# Mutating a nanobody against a DUF1659 protein

The target was a DUF1659 domain-containing protein from Eubacteriaceae.

Target sequence: MAVEQTVITTKMVLKNDMGVNEKGIPVVKSKSYNNIDPLSANADVYDAAQLIAGVQVNPLLDVHKVEESVLTNVL

Starting nanobody, numbered sequentially along the chain: QVQLVESGGGLVQAGGSLRLSCAASRRIPGLYFEAWFRQAPGKEREFVAKIVPSNGSTTYGDSVKGRFTISRDKGKNTVYLQMDSLKPEDTAVYYCAAFADYYDDDYPGLSSYWGQGTQVTVSS

All structures and binding effects described here were computed, and none was measured.

1. The first mutant combined F99L, D105L and L110V in CDR3, and predicted affinity fell sharply. In the starting design, F99 packed against target I25 and P26, L110 lay on target P26 and V28, and D105 only grazed target V66. Smaller side chains at 99 and 110 may have left this hydrophobic patch poorly covered, although the mutant had no reliable pose to confirm it. The starting design remained the current lead.

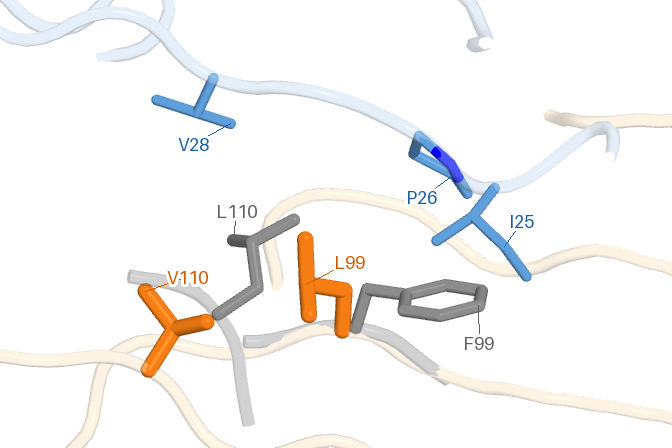
L110V and F99L laid onto the lead's pose near target I25, P26 and V28, with old side chains gray, new ones orange and target residues blue. The close-ups each come from a single predicted structure, whose polar contacts are dashed; some don't hold up in repeat predictions, and the text doesn't count them.

2. Y32I and F33Y in CDR1, together with F99L, were predicted to weaken binding greatly. Binder Y32 had packed on target K15, V28, L61 and D62 and hydrogen-bonded to D62, while F33 rested on target D17, P26, V28 and L61. Isoleucine cannot form that hydrogen bond, and tyrosine brings a hydroxyl to a largely nonpolar site. Either could have hurt, but the new contacts were uncertain.

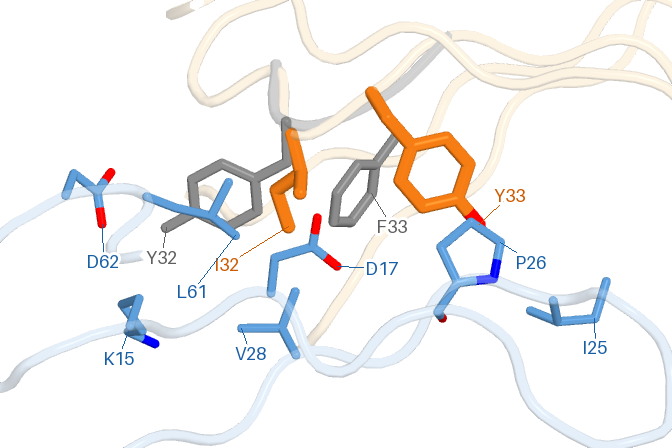
F33Y and Y32I overlaid on the lead's pose, beside target D17, V28, L61 and D62.

3. With Y32I, D105Y and L110I, the modelled interaction became much weaker, and no dependable arrangement emerged. Besides removing the ring and hydroxyl at binder position 32, this mutant changed the shape of the side chain over target P26 and V28. Isoleucine matches leucine in size but branches closer to the backbone, so it need not fit the same space.

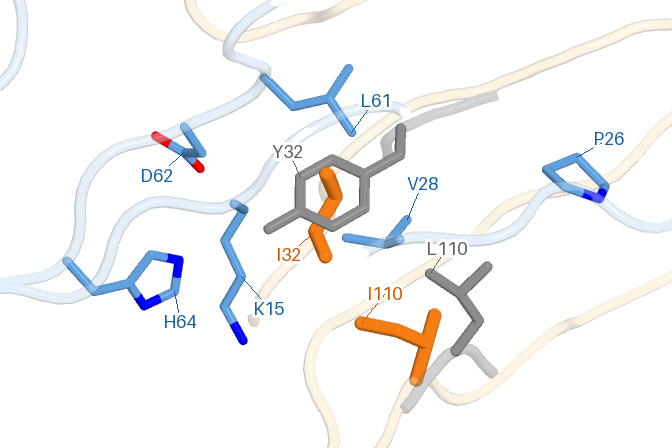
Y32I and L110I with target K15, P26, V28 and D62.

4. The mutant carrying Y32F, F99I and D101E came out far behind in the prediction. The lead's D101, in CDR3, formed a salt bridge with target K15 and a hydrogen bond with target H64. Glutamate keeps the charge but reaches farther, while phenylalanine at 32 lacks the hydroxyl for bonding to target D62. Without a trustworthy pose, these effects could not be separated from the loss of the F99 ring.

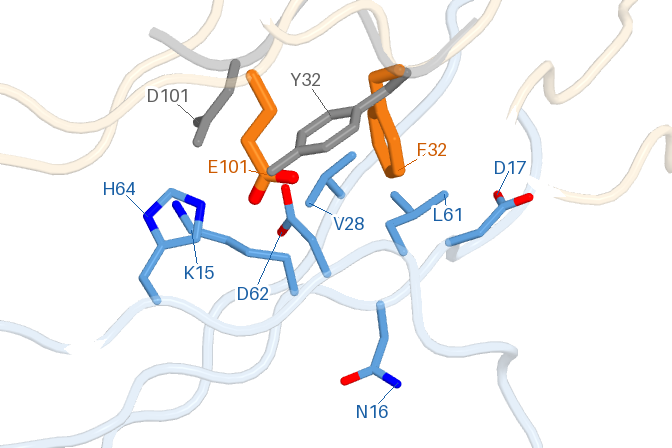
Y32F and D101E placed on the lead's pose near target K15, D62 and H64.

5. Predicted affinity was much lower for F33Y, F99M and D101P. Proline removed the charge that had paired with target K15 and would also restrict the loop's backbone. Methionine is hydrophobic, but its flexible chain may have been a poor substitute for a flat ring against target I25 and P26. The mutant's placement was unresolved.

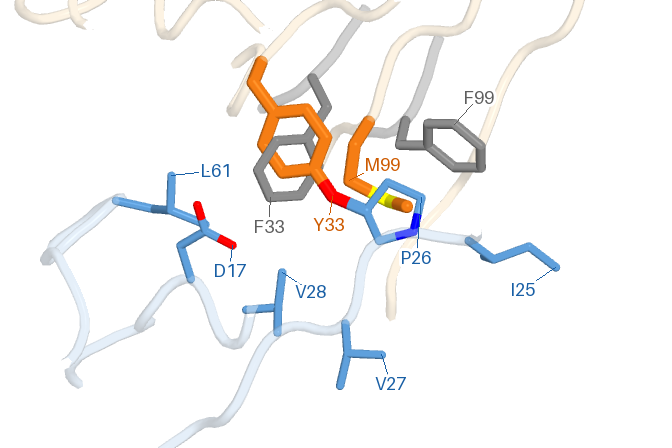
F33Y and F99M with target D17, I25, P26, V28 and L61.

6. Pairing D105V with L110F strongly decreased predicted affinity. Since D105 had made only glancing contact with target V66, a plausible explanation was that phenylalanine crowded the site L110 occupied on target P26 and V28. An effect of valine on the loop was also possible, and no well-defined complex settled the question.

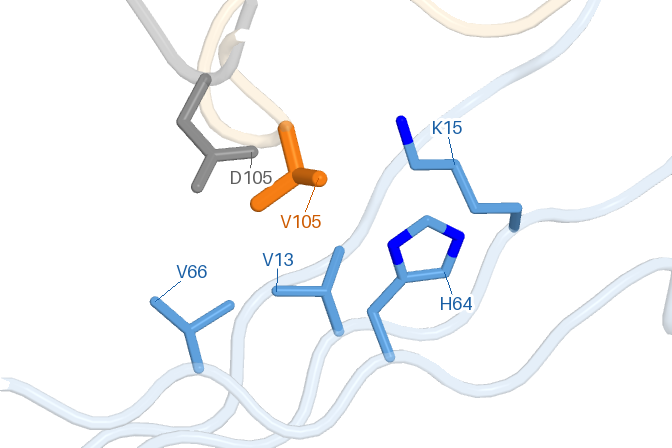
D105V near target V13, K15, H64 and V66.

7. Y32K, F99Y and D101S were predicted to weaken binding, though less severely than the preceding mutants. Lysine placed a positive charge where the lead touched target K15 and D62, and serine gave up the salt bridge to K15. Tyrosine preserved a ring at 99, but the pose was too uncertain to explain the milder loss.

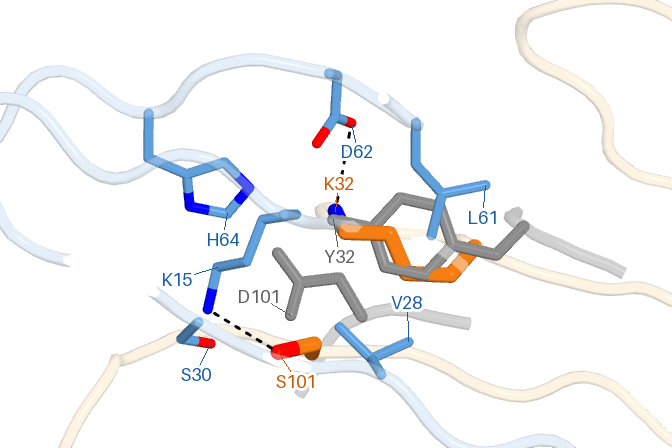
Y32K and D101S with target K15, L61, D62 and H64.

8. The combination of F33L, D101F and L110I fell far behind the current lead in the prediction and could not be placed reliably. Binder F33 and L110 had both covered target P26 and V28, so this patch was probably disturbed from both sides. Phenylalanine at 101 could replace neither the salt bridge nor the side-chain hydrogen bond of aspartate.

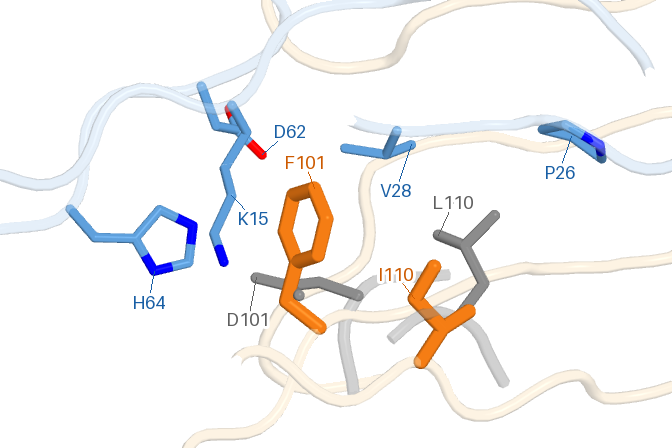
D101F and L110I beside target K15, P26, V28 and H64.

9. For D101V with D105E, the modelled interaction weakened greatly and the binding geometry became uncertain. This mutant left all the packing aromatics in place and kept the charge at 105. Losing the bonds from D101 to target K15 and H64 was therefore the likelier cause, although that mutation was not tested alone.

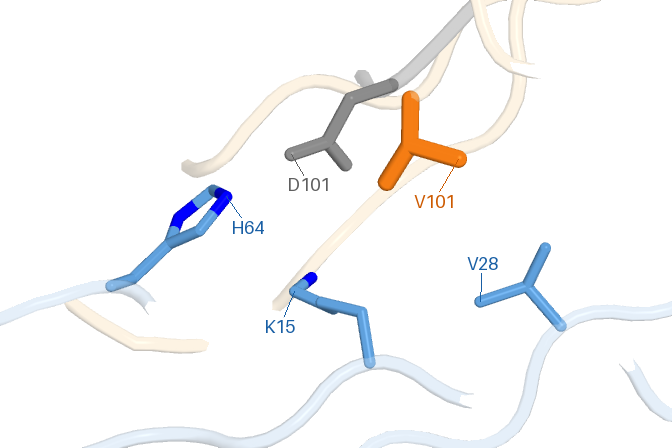
D101V superimposed on the lead's pose near target K15, V28 and H64.

10. F33I, F99I and L110V together produced a large drop in predicted affinity. Each original residue had packed on target P26, and each replacement was smaller and branched near the backbone. No credible pose was obtained, but the result suggested that hydrophobic character alone was insufficient on this surface.

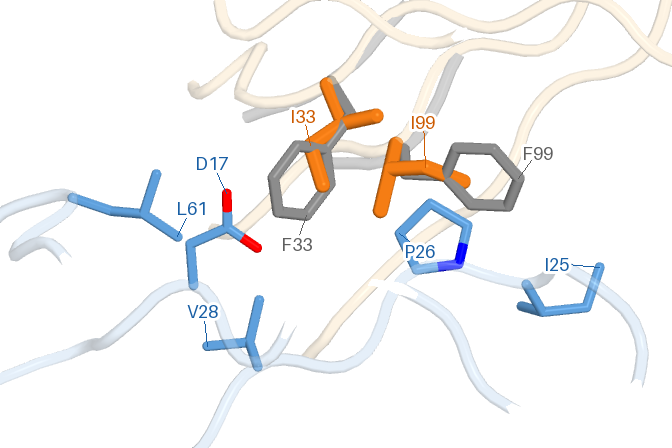
F33I and F99I laid onto the lead's pose around target I25, P26, V28 and L61.

11. D105P and S112E, both in CDR3, left predicted affinity essentially unchanged. Proline lost the faint contact D105 had made with target V66, while glutamate brushed target I25, where serine had made no lasting contact. These peripheral positions appeared to tolerate the pair, but the starting design stayed the current lead.

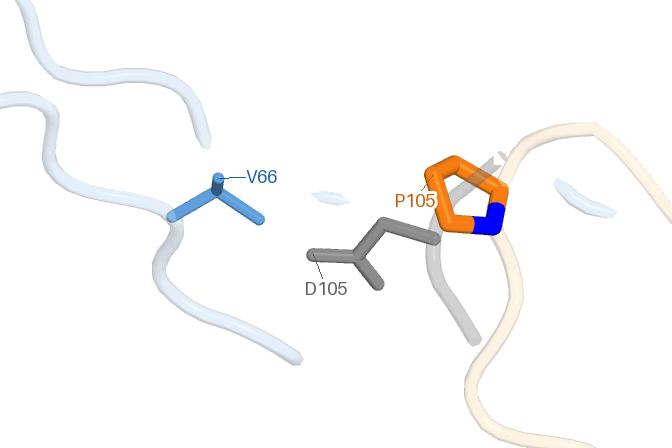
D105P near target V66.

12. A mutant with F99V, D101R and L110V had far lower predicted affinity. Arginine reversed the charge facing target K15, presumably turning attraction into repulsion, and the valines offered less surface to target I25, P26 and V28. The actual contacts of the new side chains could not be established.

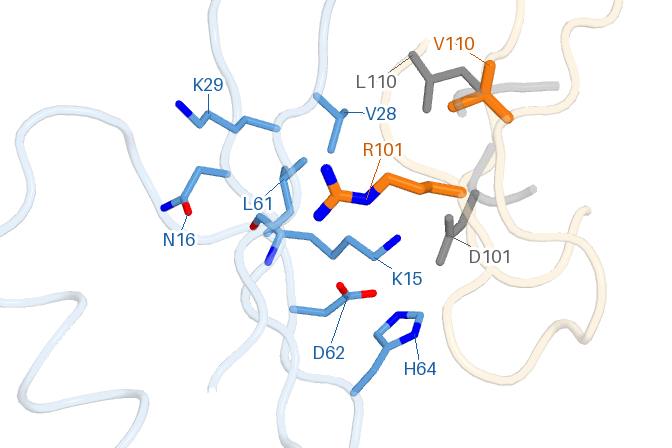
L110V and D101R overlaid on the lead's pose near target K15, V28 and H64.

13. V52A in CDR2, combined with D101E and L110F, decreased predicted affinity. Binder V52 had only skimmed target D17 and L61, so the longer acid at 101 or the bulkier ring at 110 seemed more likely to be responsible. The loss was less severe than in mutants 4 and 6, which each shared one of those mutations, but the ill-defined pose did not reveal why.

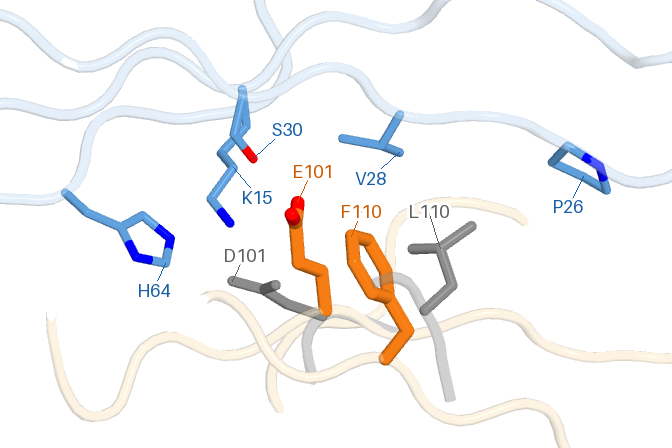
D101E and L110F with target K15, P26, V28 and H64.

14. Y32R with F99A was predicted to weaken binding substantially. Alanine removed the ring that had covered target I25 and P26. Arginine could in principle pair with target D62, but it would also lie near the positive K15, and no convincing pose supported such a pairing.

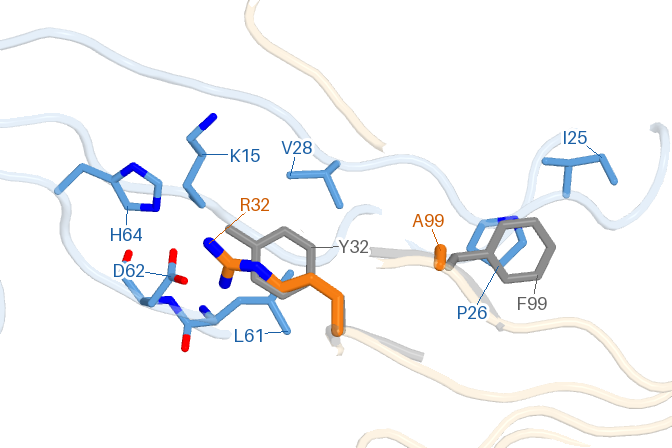
Y32R and F99A placed on the lead's pose near target K15, I25, P26 and D62.

15. With Y32F and L110V, the mutant came out far behind in the prediction and lacked a reliable pose. The mutations removed only a hydroxyl and a methylene group. So large an effect suggested that the hydrogen bond to target D62, the close fit on target P26 and V28, or both, had little margin for change.

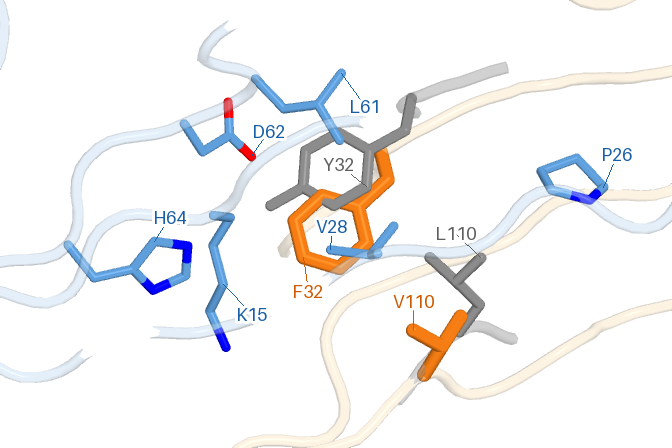
Y32F and L110V with target P26, V28, L61 and D62.

16. Predicted affinity decreased steeply with Y32R, F99Y and D101Y. Near target K15, the binder lost an acid and gained a base, which probably made the local charges less complementary. Tyrosine at 99 also added a polar group beside nonpolar target I25 and P26. Where the mutant would sit remained unclear.

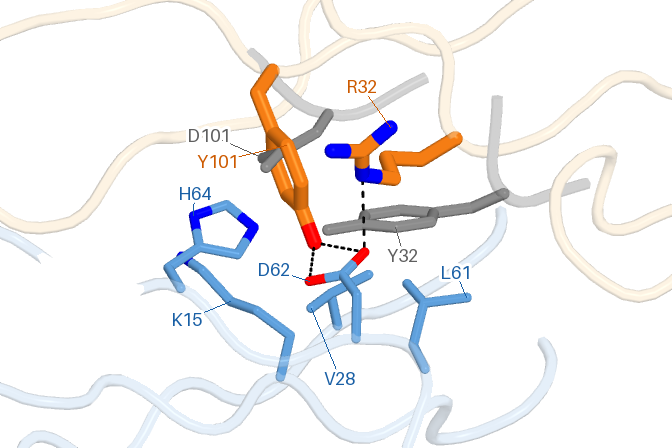
Y32R and D101Y beside target K15, D62 and H64.

17. Y32M, F33Y and V52I made the modelled interaction much weaker, leaving no dependable pose. CDR3 was untouched, yet evidently could not compensate for changes to the residues around target L61. Methionine could not reproduce the tyrosine's bond to target D62, and the enlarged side chains at 33 and 52 may have crowded target D17 and L61.

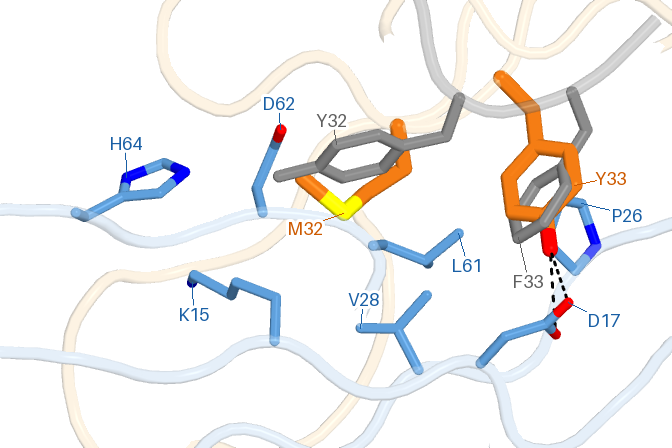
Y32M and F33Y with target D17, V28, L61 and D62.

18. P53V in CDR2 and D105P in CDR3 increased predicted affinity. The contacts did not explain the gain: position 53 had no persistent target contact before or after, position 105 lost its light touch on target V66, and binder Y32 stopped packing on target V28. D105P had also appeared in the neutral mutant 11, so P53V may have helped, perhaps through loop shape, but neither was tested alone. This mutant became the current lead, carrying both mutations forward.

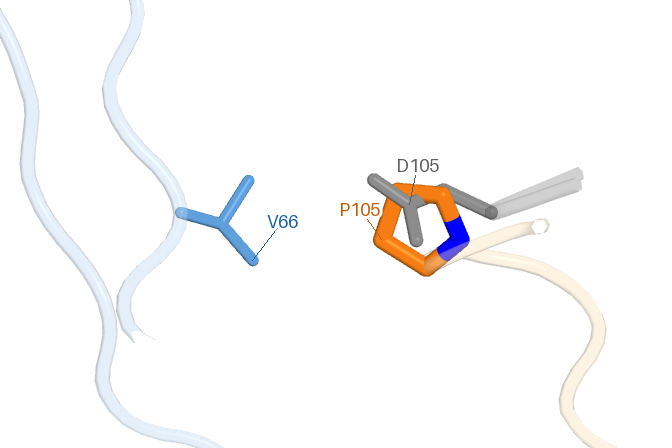
D105P and target V66.

19. Adding Y103G, Y107S and P108D in CDR3 was predicted to strengthen binding greatly. Binder Y107 had made no stable contact, whereas S107 formed backbone hydrogen bonds with target K15 and S30. P108 had merely grazed target S30, but D108 packed against target K29, formed a salt bridge with it and hydrogen-bonded to the S30 backbone. Position 103 stayed clear of the target. Elsewhere, binder P105 gained a backbone hydrogen bond to target K15, and F99 packed more consistently on target I25. Introducing a flexible glycine and removing a proline may have let the loop settle along the target's strands, though the individual contributions were not isolated. All three mutations were kept.

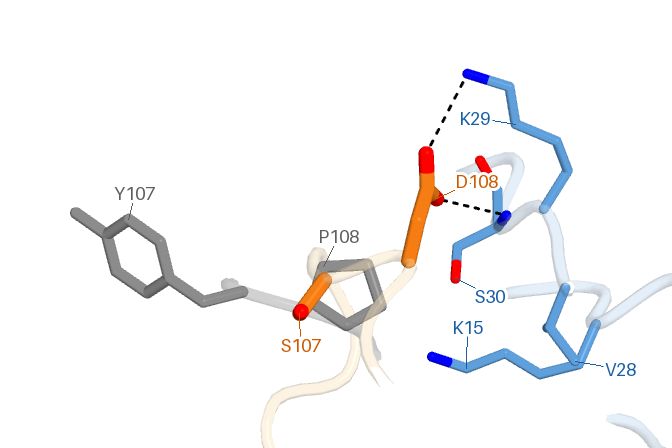
P108D and Y107S with target K15, V28, K29 and S30.

The best design overall was mutant 19, carrying P53V, Y103G, D105P, Y107S and P108D. Its predicted affinity was far higher than that of the starting nanobody, and its interface was modelled with moderate confidence.

Final sequence: QVQLVESGGGLVQAGGSLRLSCAASRRIPGLYFEAWFRQAPGKEREFVAKIVVSNGSTTYGDSVKGRFTISRDKGKNTVYLQMDSLKPEDTAVYYCAAFADYGDPDSDGLSSYWGQGTQVTVSS

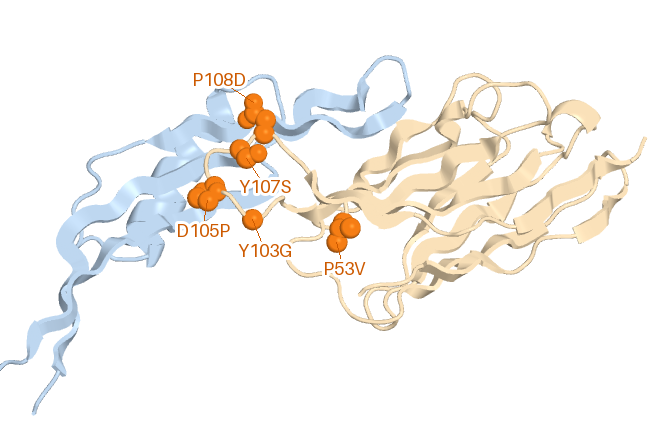
The whole final complex, with the target pale blue, the binder pale orange and side chains that differ from the start as orange spheres.

The predictions favored a closely fitted hydrophobic core over target I25, P26, V28 and L61. Binder F33, F99 and L110 supplied it, supported by framework F37, F47 and W114 around target G24 and I25. Tyrosine suited binder position 32, combining packing with hydrogen bonds to target D62 and, in the final model, H64.

Around this core, the models favored complementary charges: binder K50 opposite target D17, and aspartates at 101, 106 and 108 opposite target K15, K11 and K29, respectively. They also favored a CDR3 whose backbone could hydrogen-bond to target K15 and S30, as it did with P105 and S107.

The changes to avoid were replacements at binder positions 32, 33, 99, 101 and 110, even conservative ones. Every mutant that altered any of these had lower predicted affinity, although always with several mutations at once. The predicted gains came from preserving those residues and changing loop positions that had made little or no contact with the target.